Nanobody designs against a Flavobacteriia LysR family transcriptional regulator

The target was a LysR family transcriptional regulator from Flavobacteriia, possibly a single domain of the protein. The site was a largely helical surface bordered by strands and glycine-rich loops. All structures and binding outcomes here came from computer prediction and were not measured.

Target sequence: MDEQQAFQIECRVWINSNNESFLGKGRITLLKNIQHYGSISKAAKEMGMSYKKAWSLVSSMNSKFKIPLVIGSVGGTNGGGSCLSETGRSLINIYDSIIDSNQEFLKNELQKLDIIA

Starting nanobody: QVQLQESGGGLVQAGGSLRLSCTTSGLTSSRINYSWFRQAPGEEREFVGAIMRTSGITDYADSVKGRFTISRDNAKNTFYLQMNSLKTEDTAVYYCAALVRSPRNPDDADMYWGQGTQVTVSS

Computed backbone of the complex, before any changes:
């Protein structure tokens, strides 16, 4: 934060598929947590999300791809678990790249407001 | 009409084992998440574990990993919770559930519950 009051832009970005929500901050965060914890249930718990909702979102996302984004893993601590497919990892990178580029663009455009203030 | 019915609950000593069964009927989807939840007195209902009907992928709460095993018999439309090394903290009403992807709301699931079966672990 600048030492003086400054303007800030906030933006929410999501991607639709066939007029339905497909990918946004919440779903990306869920995918990142599944990658980190190796478990849908643990990812849900860490996000304060019900297991039902987490499973529903994973099912919805998986239904839109030929290769599922979340797949079963072998060699988890007790012989179970989930991980991301390469497609799932790529999708996170694409979304994060979109967010980073959009934030840089918006920051530059906001400079016009700083000039006239 | 969807029905789920648990069986196999009861009283068991700490360190013992118990096997719960859940028989399902009326489920028409192939994409079913078979799950177990439990609720101790004064607590909220908590997730125990799940198995995907088709793929067999499992998921467990940290509190039961290594002690509980979920399996299913698709020919009998039945899934199971094998509980080993039981602790007094495992005392609860255990509910089976089936989650199916909703065609009406793809970001949510239709959830069907059994009536619950009491498991009591004595010291």
């Amino acid at each position: 934060m600048d030492e003086q009051q400054a303007f800030q832009i906030e933006c929410r970005v999501w991607i639709n598929s066939n007029n339905e929500s497909f990918l946004g901050k919440g779903r990306i965060t869920l995918l990142k947590n599944i990658q980190h914890y190796g478990s849908i249930s643990k990812a849900a718990k860490e996000m304060g999300m019900s297991y039902k909702k987490a499973w529903s979102l994973v099912s919805s996302m998986n239904s839109k791809f030929k290769i599922p984004l979340v797949i079963g893993s072998v060699g988890g601590t007790n012989g179970g678990g989930s991980c991301l497919s390469e497609t799932g990892r790529s999708l996170i990178n694409i979304y994060d790249s979109i967010i980073d580029s959009n934030q840089e663009f918006l920051k530059n455009e906001l400079q016009k407001l700083d000039i006239i203030a | 009409q969807v029905q789920l019915q648990e069986s196999g609950g009861g009283l068991v000593q700490a360190g013992g084992s118990l096997r719960l069964s859940c028989t399902t009927s009326g489920l028409t989807s192939s994409r079913i998440n078979y799950s177990w939840f439990r609720q101790a007195p004064g607590e909220e209902r908590e997730f125990v574990g799940a198995i995907m009907r088709t793929s067999g992928i499992t998921d467990y709460a940290d509190s039961v990993k290594g002690r509980f095993t979920i399996s299913r018999d698709n020919a009998k439309n039945t899934f199971y919770l094998q509980m080993n090394s039981l602790k007094t903290e495992d005392t609860a009403v255990y509910y089976c559930a089936a989650l199916v992807r909703s065609p009406r709301n793809p970001d949510d699931a239709d959830m069907y519950w059994g009536q619950g079966t009491q498991v009591t672990v004595s010291s």

Residues were numbered sequentially along each chain, with no antibody numbering scheme. In the starting model, the binder's CDR2 lay along target Ser39, Ile40, Ser41, Trp55, Gly72 and Gly81. CDR1 reached target Tyr51 and Trp55, while CDR3 met target Arg27 and the helical stretch from Lys52 to Ser63. Each design was made from, and compared with, the best sequence so far, called the parent sequence.

1. With T58R in CDR2, computed binding went up. Binder Arg58 made the same backbone hydrogen bond to target Gly81 as the threonine had. Elsewhere, binder Ile32 settled against target Trp55, Ser56 and Ser59, while binder Ala50, Ile57 and Arg101 lost packing on target Tyr51, Gly72 and Ser59, respectively. The arginine added no contact of its own, so any benefit may have been indirect. This design became the parent sequence.

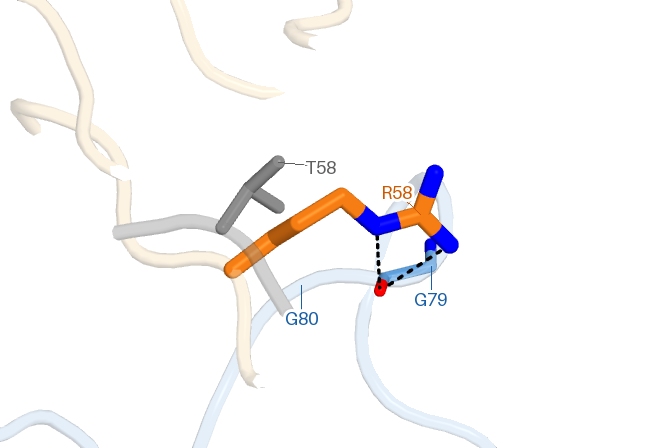
T58R near target Gly79 and Gly80, with the old side chain in gray, the new one in orange and target residues in blue. In every panel, a dashed line is a polar contact in that particular model; the text counts only contacts that most of the models share.

2. S55Y + R58Q + D59E, all in CDR2, was predicted to bind better. Binder Ser55 had made no lasting contact, whereas Tyr55 rested on target Asn62 and Pro68 and formed a backbone hydrogen bond with Gly72. Binder Gln58 kept the bond to target Gly81. Binder Glu59 retained the aspartate's hydrogen bonds to target Ser39 and Ser41, added bonds to Ser82 and the Ile40 backbone, and packed more widely. Its extra length plausibly brought more donors within reach of the carboxylate, though this design could not divide the credit. All three edits were carried into the new parent sequence.

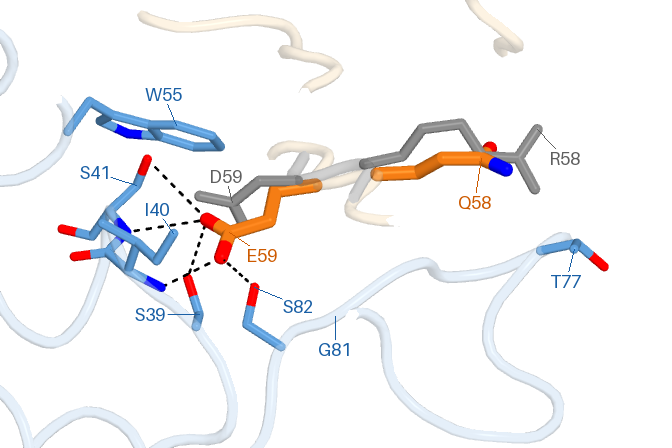
D59E and R58Q with target Ser39, Ile40, Ser41, Trp55, Thr77, Gly81 and Ser82.

3. I57E + E59P + D108S sharply reduced predicted binding, and no reliable complex was obtained. In the parent sequence, binder Ile57 sat against target Ile40, Trp55, Val70 and Ile71, an oily patch ill suited to a charge. Proline could not reproduce the hydrogen bonds of binder Glu59, nor serine the salt bridge from binder Asp108 to target Lys53. The effects could not be separated.

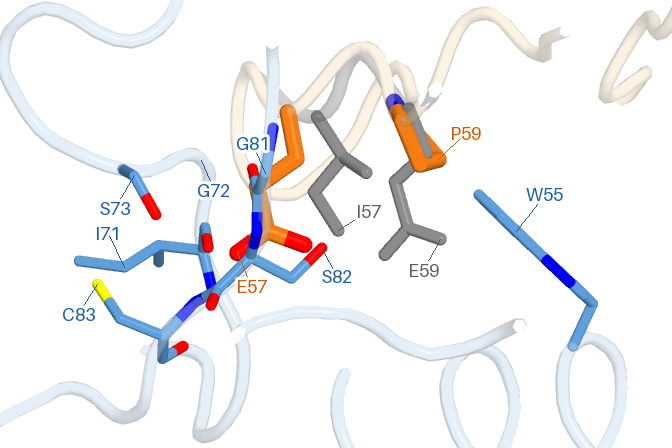
E59P and I57E laid onto the parent's pose, with target Trp55, Ile71, Gly72, Ser73, Gly81, Ser82 and Cys83.

4. E59Q alone was predicted to be strongly deleterious, leaving the binder's position uncertain. Glutamine has nearly the shape of glutamate but is neutral, with a donor group replacing one acceptor oxygen. Binder Glu59 had faced the hydroxyls of target Ser39, Ser41 and Ser82 and the backbone of Ile40 and Ser41. This donor-rich pocket apparently called for a carboxylate.

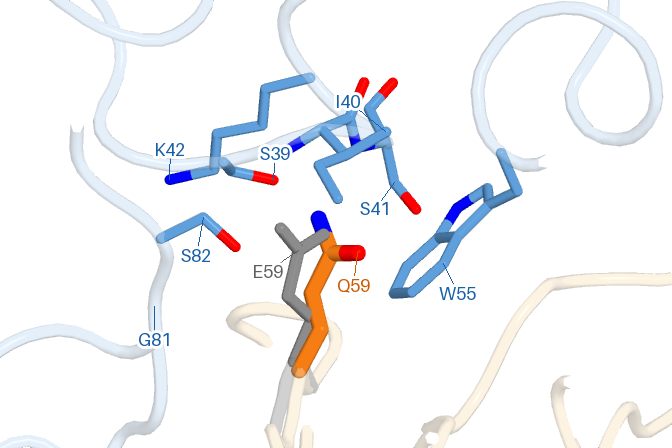
E59Q laid onto the parent's pose, with target Ser39, Ile40, Ser41, Lys42, Trp55, Gly81 and Ser82.

5. After I57G, computed binding went down steeply. Binder Gly57 only grazed target Gly72, giving up the isoleucine's packing on Ile40, Trp55, Val70 and Ile71. In CDR1, binder Ile32 left target Ser56 and Ser59, and binder Ser35 lost its hydrogen bond to target Tyr51. New contacts elsewhere did not compensate, probably because the hydrophobic patch was left unfilled.

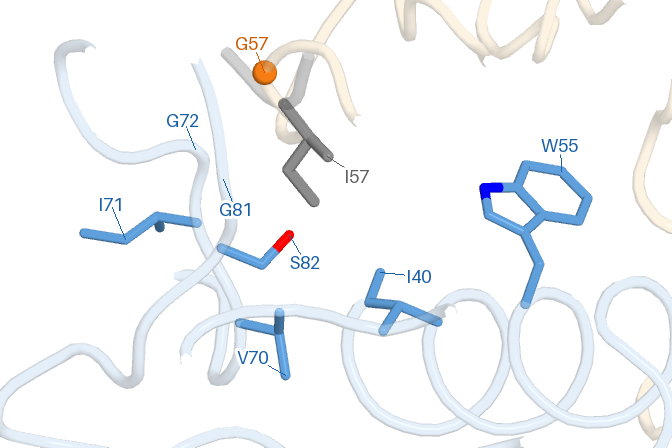
I57G with target Ile40, Trp55, Val70, Ile71, Gly72, Gly81 and Ser82.

6. Y55T was inferior by the score. Binder Thr55 still touched target Pro68 but lost both the packing on Asn62 and the backbone hydrogen bond with Gly72. Binder Met52 gained a contact with target Val58. The short side chain seemed unable to cover the surface spanned by the tyrosine ring.

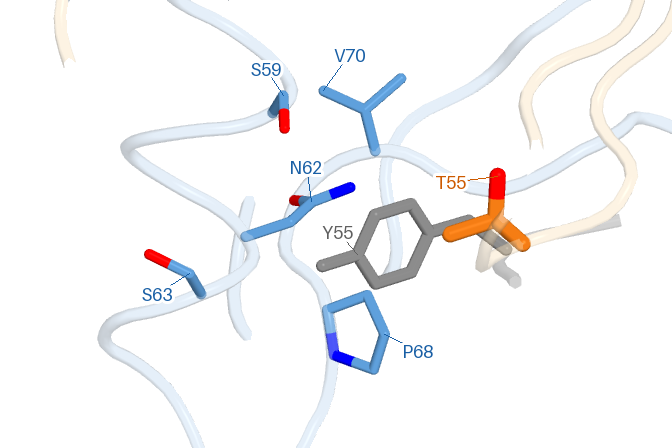
Y55T with target Ser59, Asn62, Ser63, Pro68 and Val70.

7. I57V was predicted to bind worse. Binder Val57 stayed against target Trp55 and Ile71 but no longer reached Ile40 or Val70, and the hydrogen bond from binder Ser35 to target Tyr51 disappeared. Valine is just one carbon smaller than isoleucine. Its penalty was milder than that of glycine, consistent with a patch that rewarded fuller hydrophobic filling.

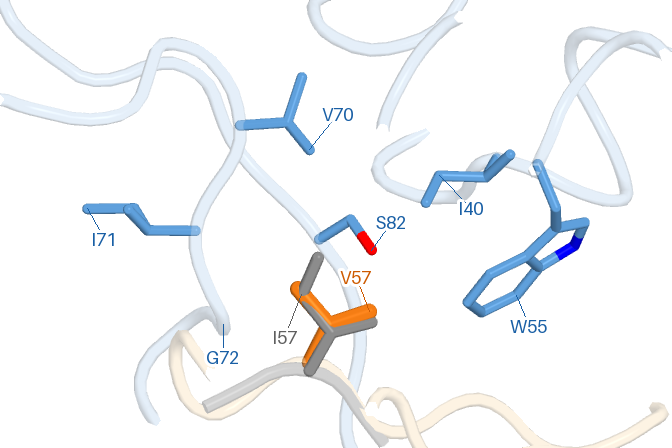
I57V with target Ile40, Trp55, Val70, Ile71, Gly72 and Ser82.

8. For Y55R + G56R + D108F, predicted binding was greatly reduced, and the model could not place the binder with confidence. The edits removed the binder's tyrosine ring from target Asn62 and Pro68, put a long side chain where binder Gly56 had skimmed target Gly72, and gave up the salt bridge to target Lys53. Crowding or added positive charge may have contributed, but no single edit could be blamed.

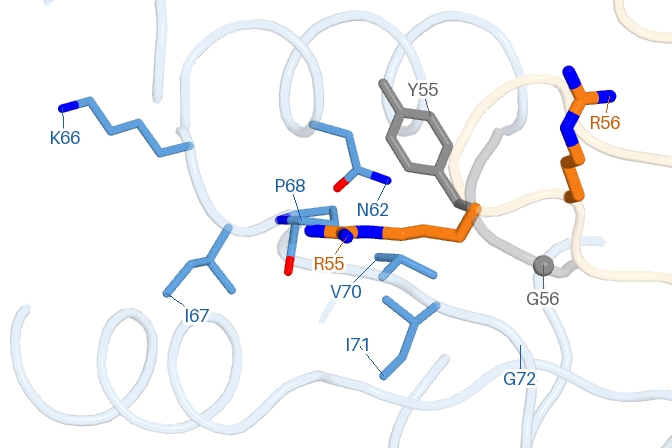
Y55R and G56R laid onto the parent's pose, with target Asn62, Lys66, Ile67, Pro68, Val70, Ile71 and Gly72.

9. I32S + N33W + I57W was far inferior by the score. The pose shifted, and neither edited CDR1 residue held a stable contact: binder position 32 lost target Ser56 and Ser59, and position 33 lost target Tyr51 and Trp55. Binder Trp57 packed broadly on target Ile40, Val70, Ile71, Gly72 and Ser82 and hydrogen-bonded to Gly81 and Ser82, but did not touch Trp55. Binder Met52 also left that target ring. Local gains thus came with wider losses, and the effect of Trp57 alone remained unknown.

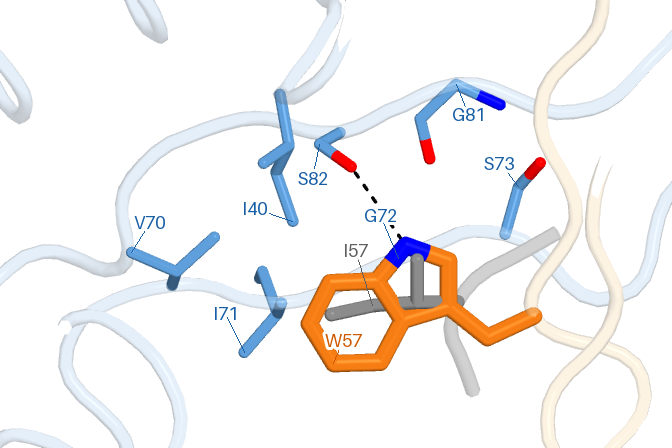
I57W with target Ile40, Val70, Ile71, Gly72, Ser73, Gly81 and Ser82.

10. Y55I was predicted to be deleterious. Binder Ile55 kept the contact with target Pro68 and the backbone hydrogen bond with Gly72, but missed Asn62. Elsewhere, binder Ser35 lost target Tyr51 and binder Tyr60 gained target Gly79. Since threonine and isoleucine both failed to reach Asn62, the tyrosine's advantage likely lay in its long, flat side chain.

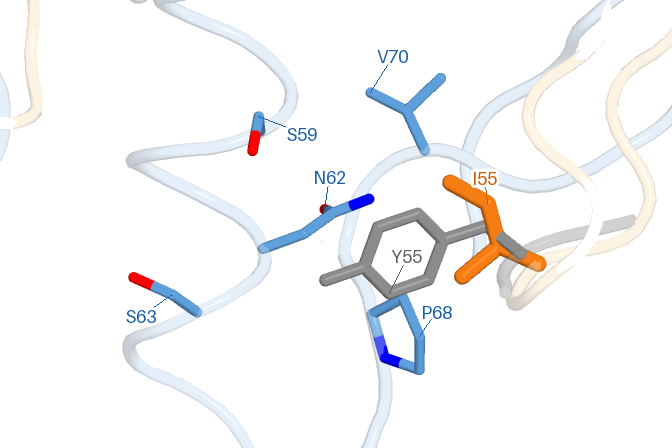
Y55I with target Ser59, Asn62, Ser63, Pro68 and Val70.

11. A50L in CDR2 was predicted to bind much worse. Binder Leu50 contacted target Trp55 as alanine had, but the surroundings rearranged. Binder framework residues Phe37 and Phe47 now met Trp55, binder Asn33 lost its hydrogen bond to target Tyr51, and binder Ile32 left target Ser56 and Ser59. The larger side chain probably disturbed a close fit around the target's aromatic rings.

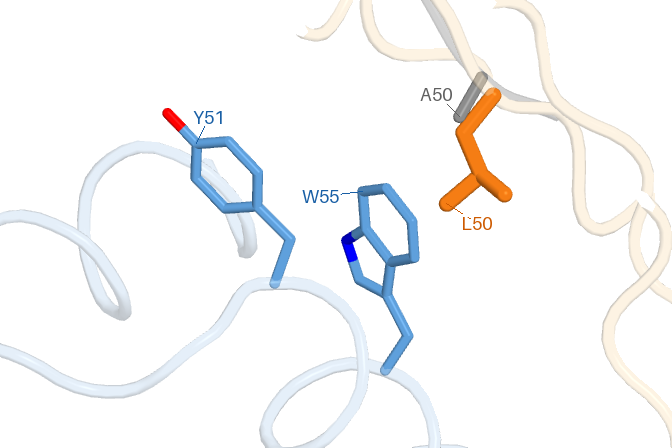
A50L with target Tyr51 and Trp55.

12. Q58T left predicted binding essentially unchanged. Binder Thr58, the starting residue, made the same backbone hydrogen bond with target Gly81, and binder Tyr60 picked up a contact with target Gly79. Threonine, arginine and glutamine had all supported the Gly81 bond, suggesting that this position worked mainly through its backbone. The parent sequence kept Gln58.

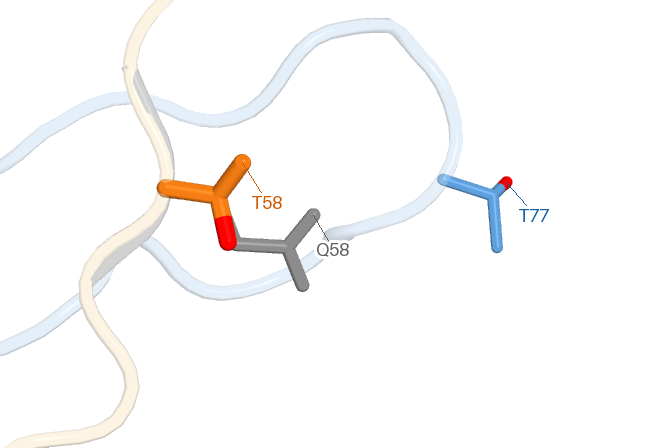
Q58T near target Thr77.

13. With E59N, computed binding went down sharply, and no trustworthy pose emerged. Asparagine lacked both the charge and the reach with which binder Glu59 had engaged target Ser39, Ser41 and Ser82. The similarly sized aspartate had hydrogen-bonded in this pocket in earlier designs, so the missing charge was the likelier cause, as with glutamine.

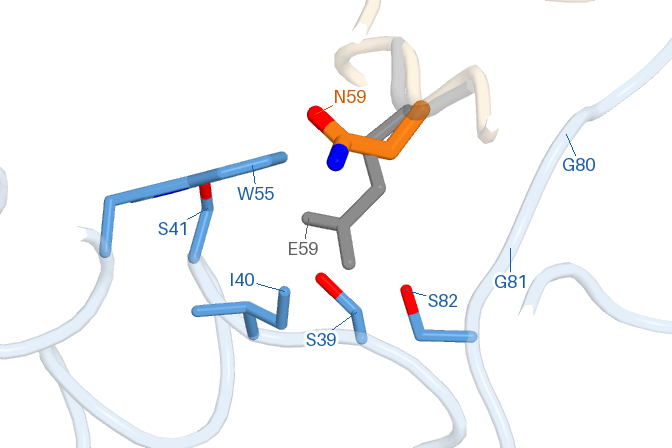
E59N laid onto the parent's pose, with target Ser39, Ile40, Ser41, Trp55, Gly80, Gly81 and Ser82.

14. D108Q in CDR3 was predicted to be neutral. The salt bridge to target Lys53 disappeared, and binder Gln108 only brushed target Ser56. Neighboring binder Asp107 also lost its backbone hydrogen bond to target Lys53 and its packing on Leu57. The bridge apparently contributed little, as is common for ion pairs that compete with water. The edit was not kept.

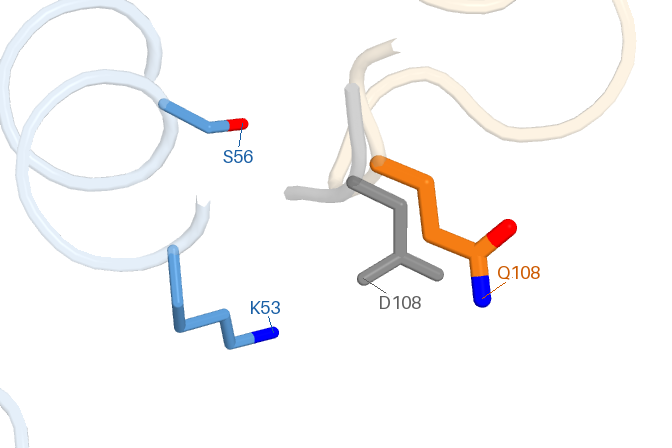
D108Q with target Lys53 and Ser56.

15. E59Q + R101H + D107P was predicted to be severely deleterious and gave no dependable complex. In the parent sequence, binder Arg101 hydrogen-bonded to target Ser59, while binder Asp107 paired with target Arg27 and bonded to Lys53, Ser56 and Ser60. Proline offers neither a charge nor a backbone NH. However, E59Q had already caused a similar collapse alone, so the cost of the CDR3 edits could not be judged.

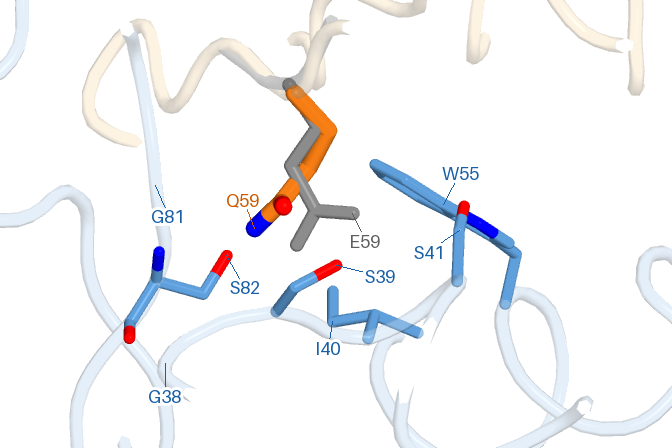
E59Q laid onto the parent's pose, with target Gly38, Ser39, Ile40, Ser41, Trp55, Gly81 and Ser82.

16. A50P greatly reduced predicted binding. Binder Pro50 lost the alanine's contact with target Trp55 and made only glancing contact with Tyr51. Binder Ile57 also left Trp55, and binder Ile32 left target Ser56 and Ser59, despite new packing by binder Ile51 and Met52. Proline may have distorted the base of CDR2. Like leucine, it appeared to upset a fit that suited alanine.

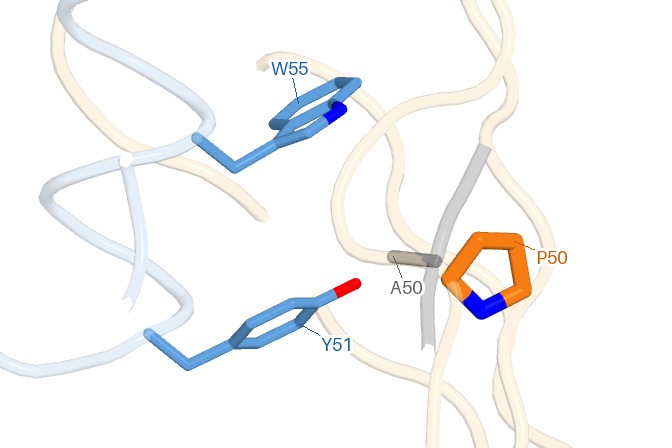
A50P with target Tyr51 and Trp55.

Design 2 was the best overall, differing from the starting nanobody by S55Y + T58Q + D59E. It was predicted to bind far better than the start, with a confidently modelled interface.

Final sequence: QVQLQESGGGLVQAGGSLRLSCTTSGLTSSRINYSWFRQAPGEEREFVGAIMRTYGIQEYADSVKGRFTISRDNAKNTFYLQMNSLKTEDTAVYYCAALVRSPRNPDDADMYWGQGTQVTVSS

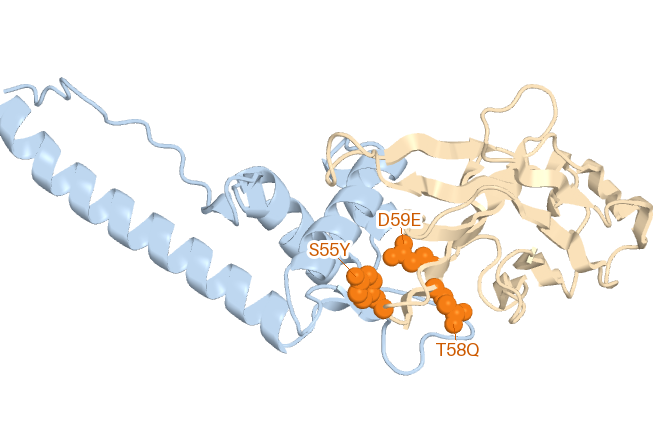
The whole final complex, with the target in pale blue, the binder in pale orange and the side chains that differ from the start as orange spheres.

For this target, the predictions favored an interface carried by CDR2. Binder position 59 called for a carboxylate, glutamate in the best design, facing target Ser39, Ser41, Ser82 and the adjoining backbone. Position 57 favored isoleucine to fill the patch formed by target Ile40, Trp55, Val70 and Ile71. Position 55 favored tyrosine spanning target Asn62 and Pro68, and position 50 a small alanine against target Trp55.

Binder position 58 accepted glutamine or threonine while its backbone paired with target Gly81, and position 108 could give up its salt bridge. The binder's CDR1 contacts with target Tyr51, Trp55, Ser56 and Ser59, and the pairing of binder Asp107 with target Arg27, belonged to the best model but were never tested by single edits. The predictions argued against neutral amides at binder position 59, smaller side chains at 57, short branched ones at 55, and leucine or proline at 50.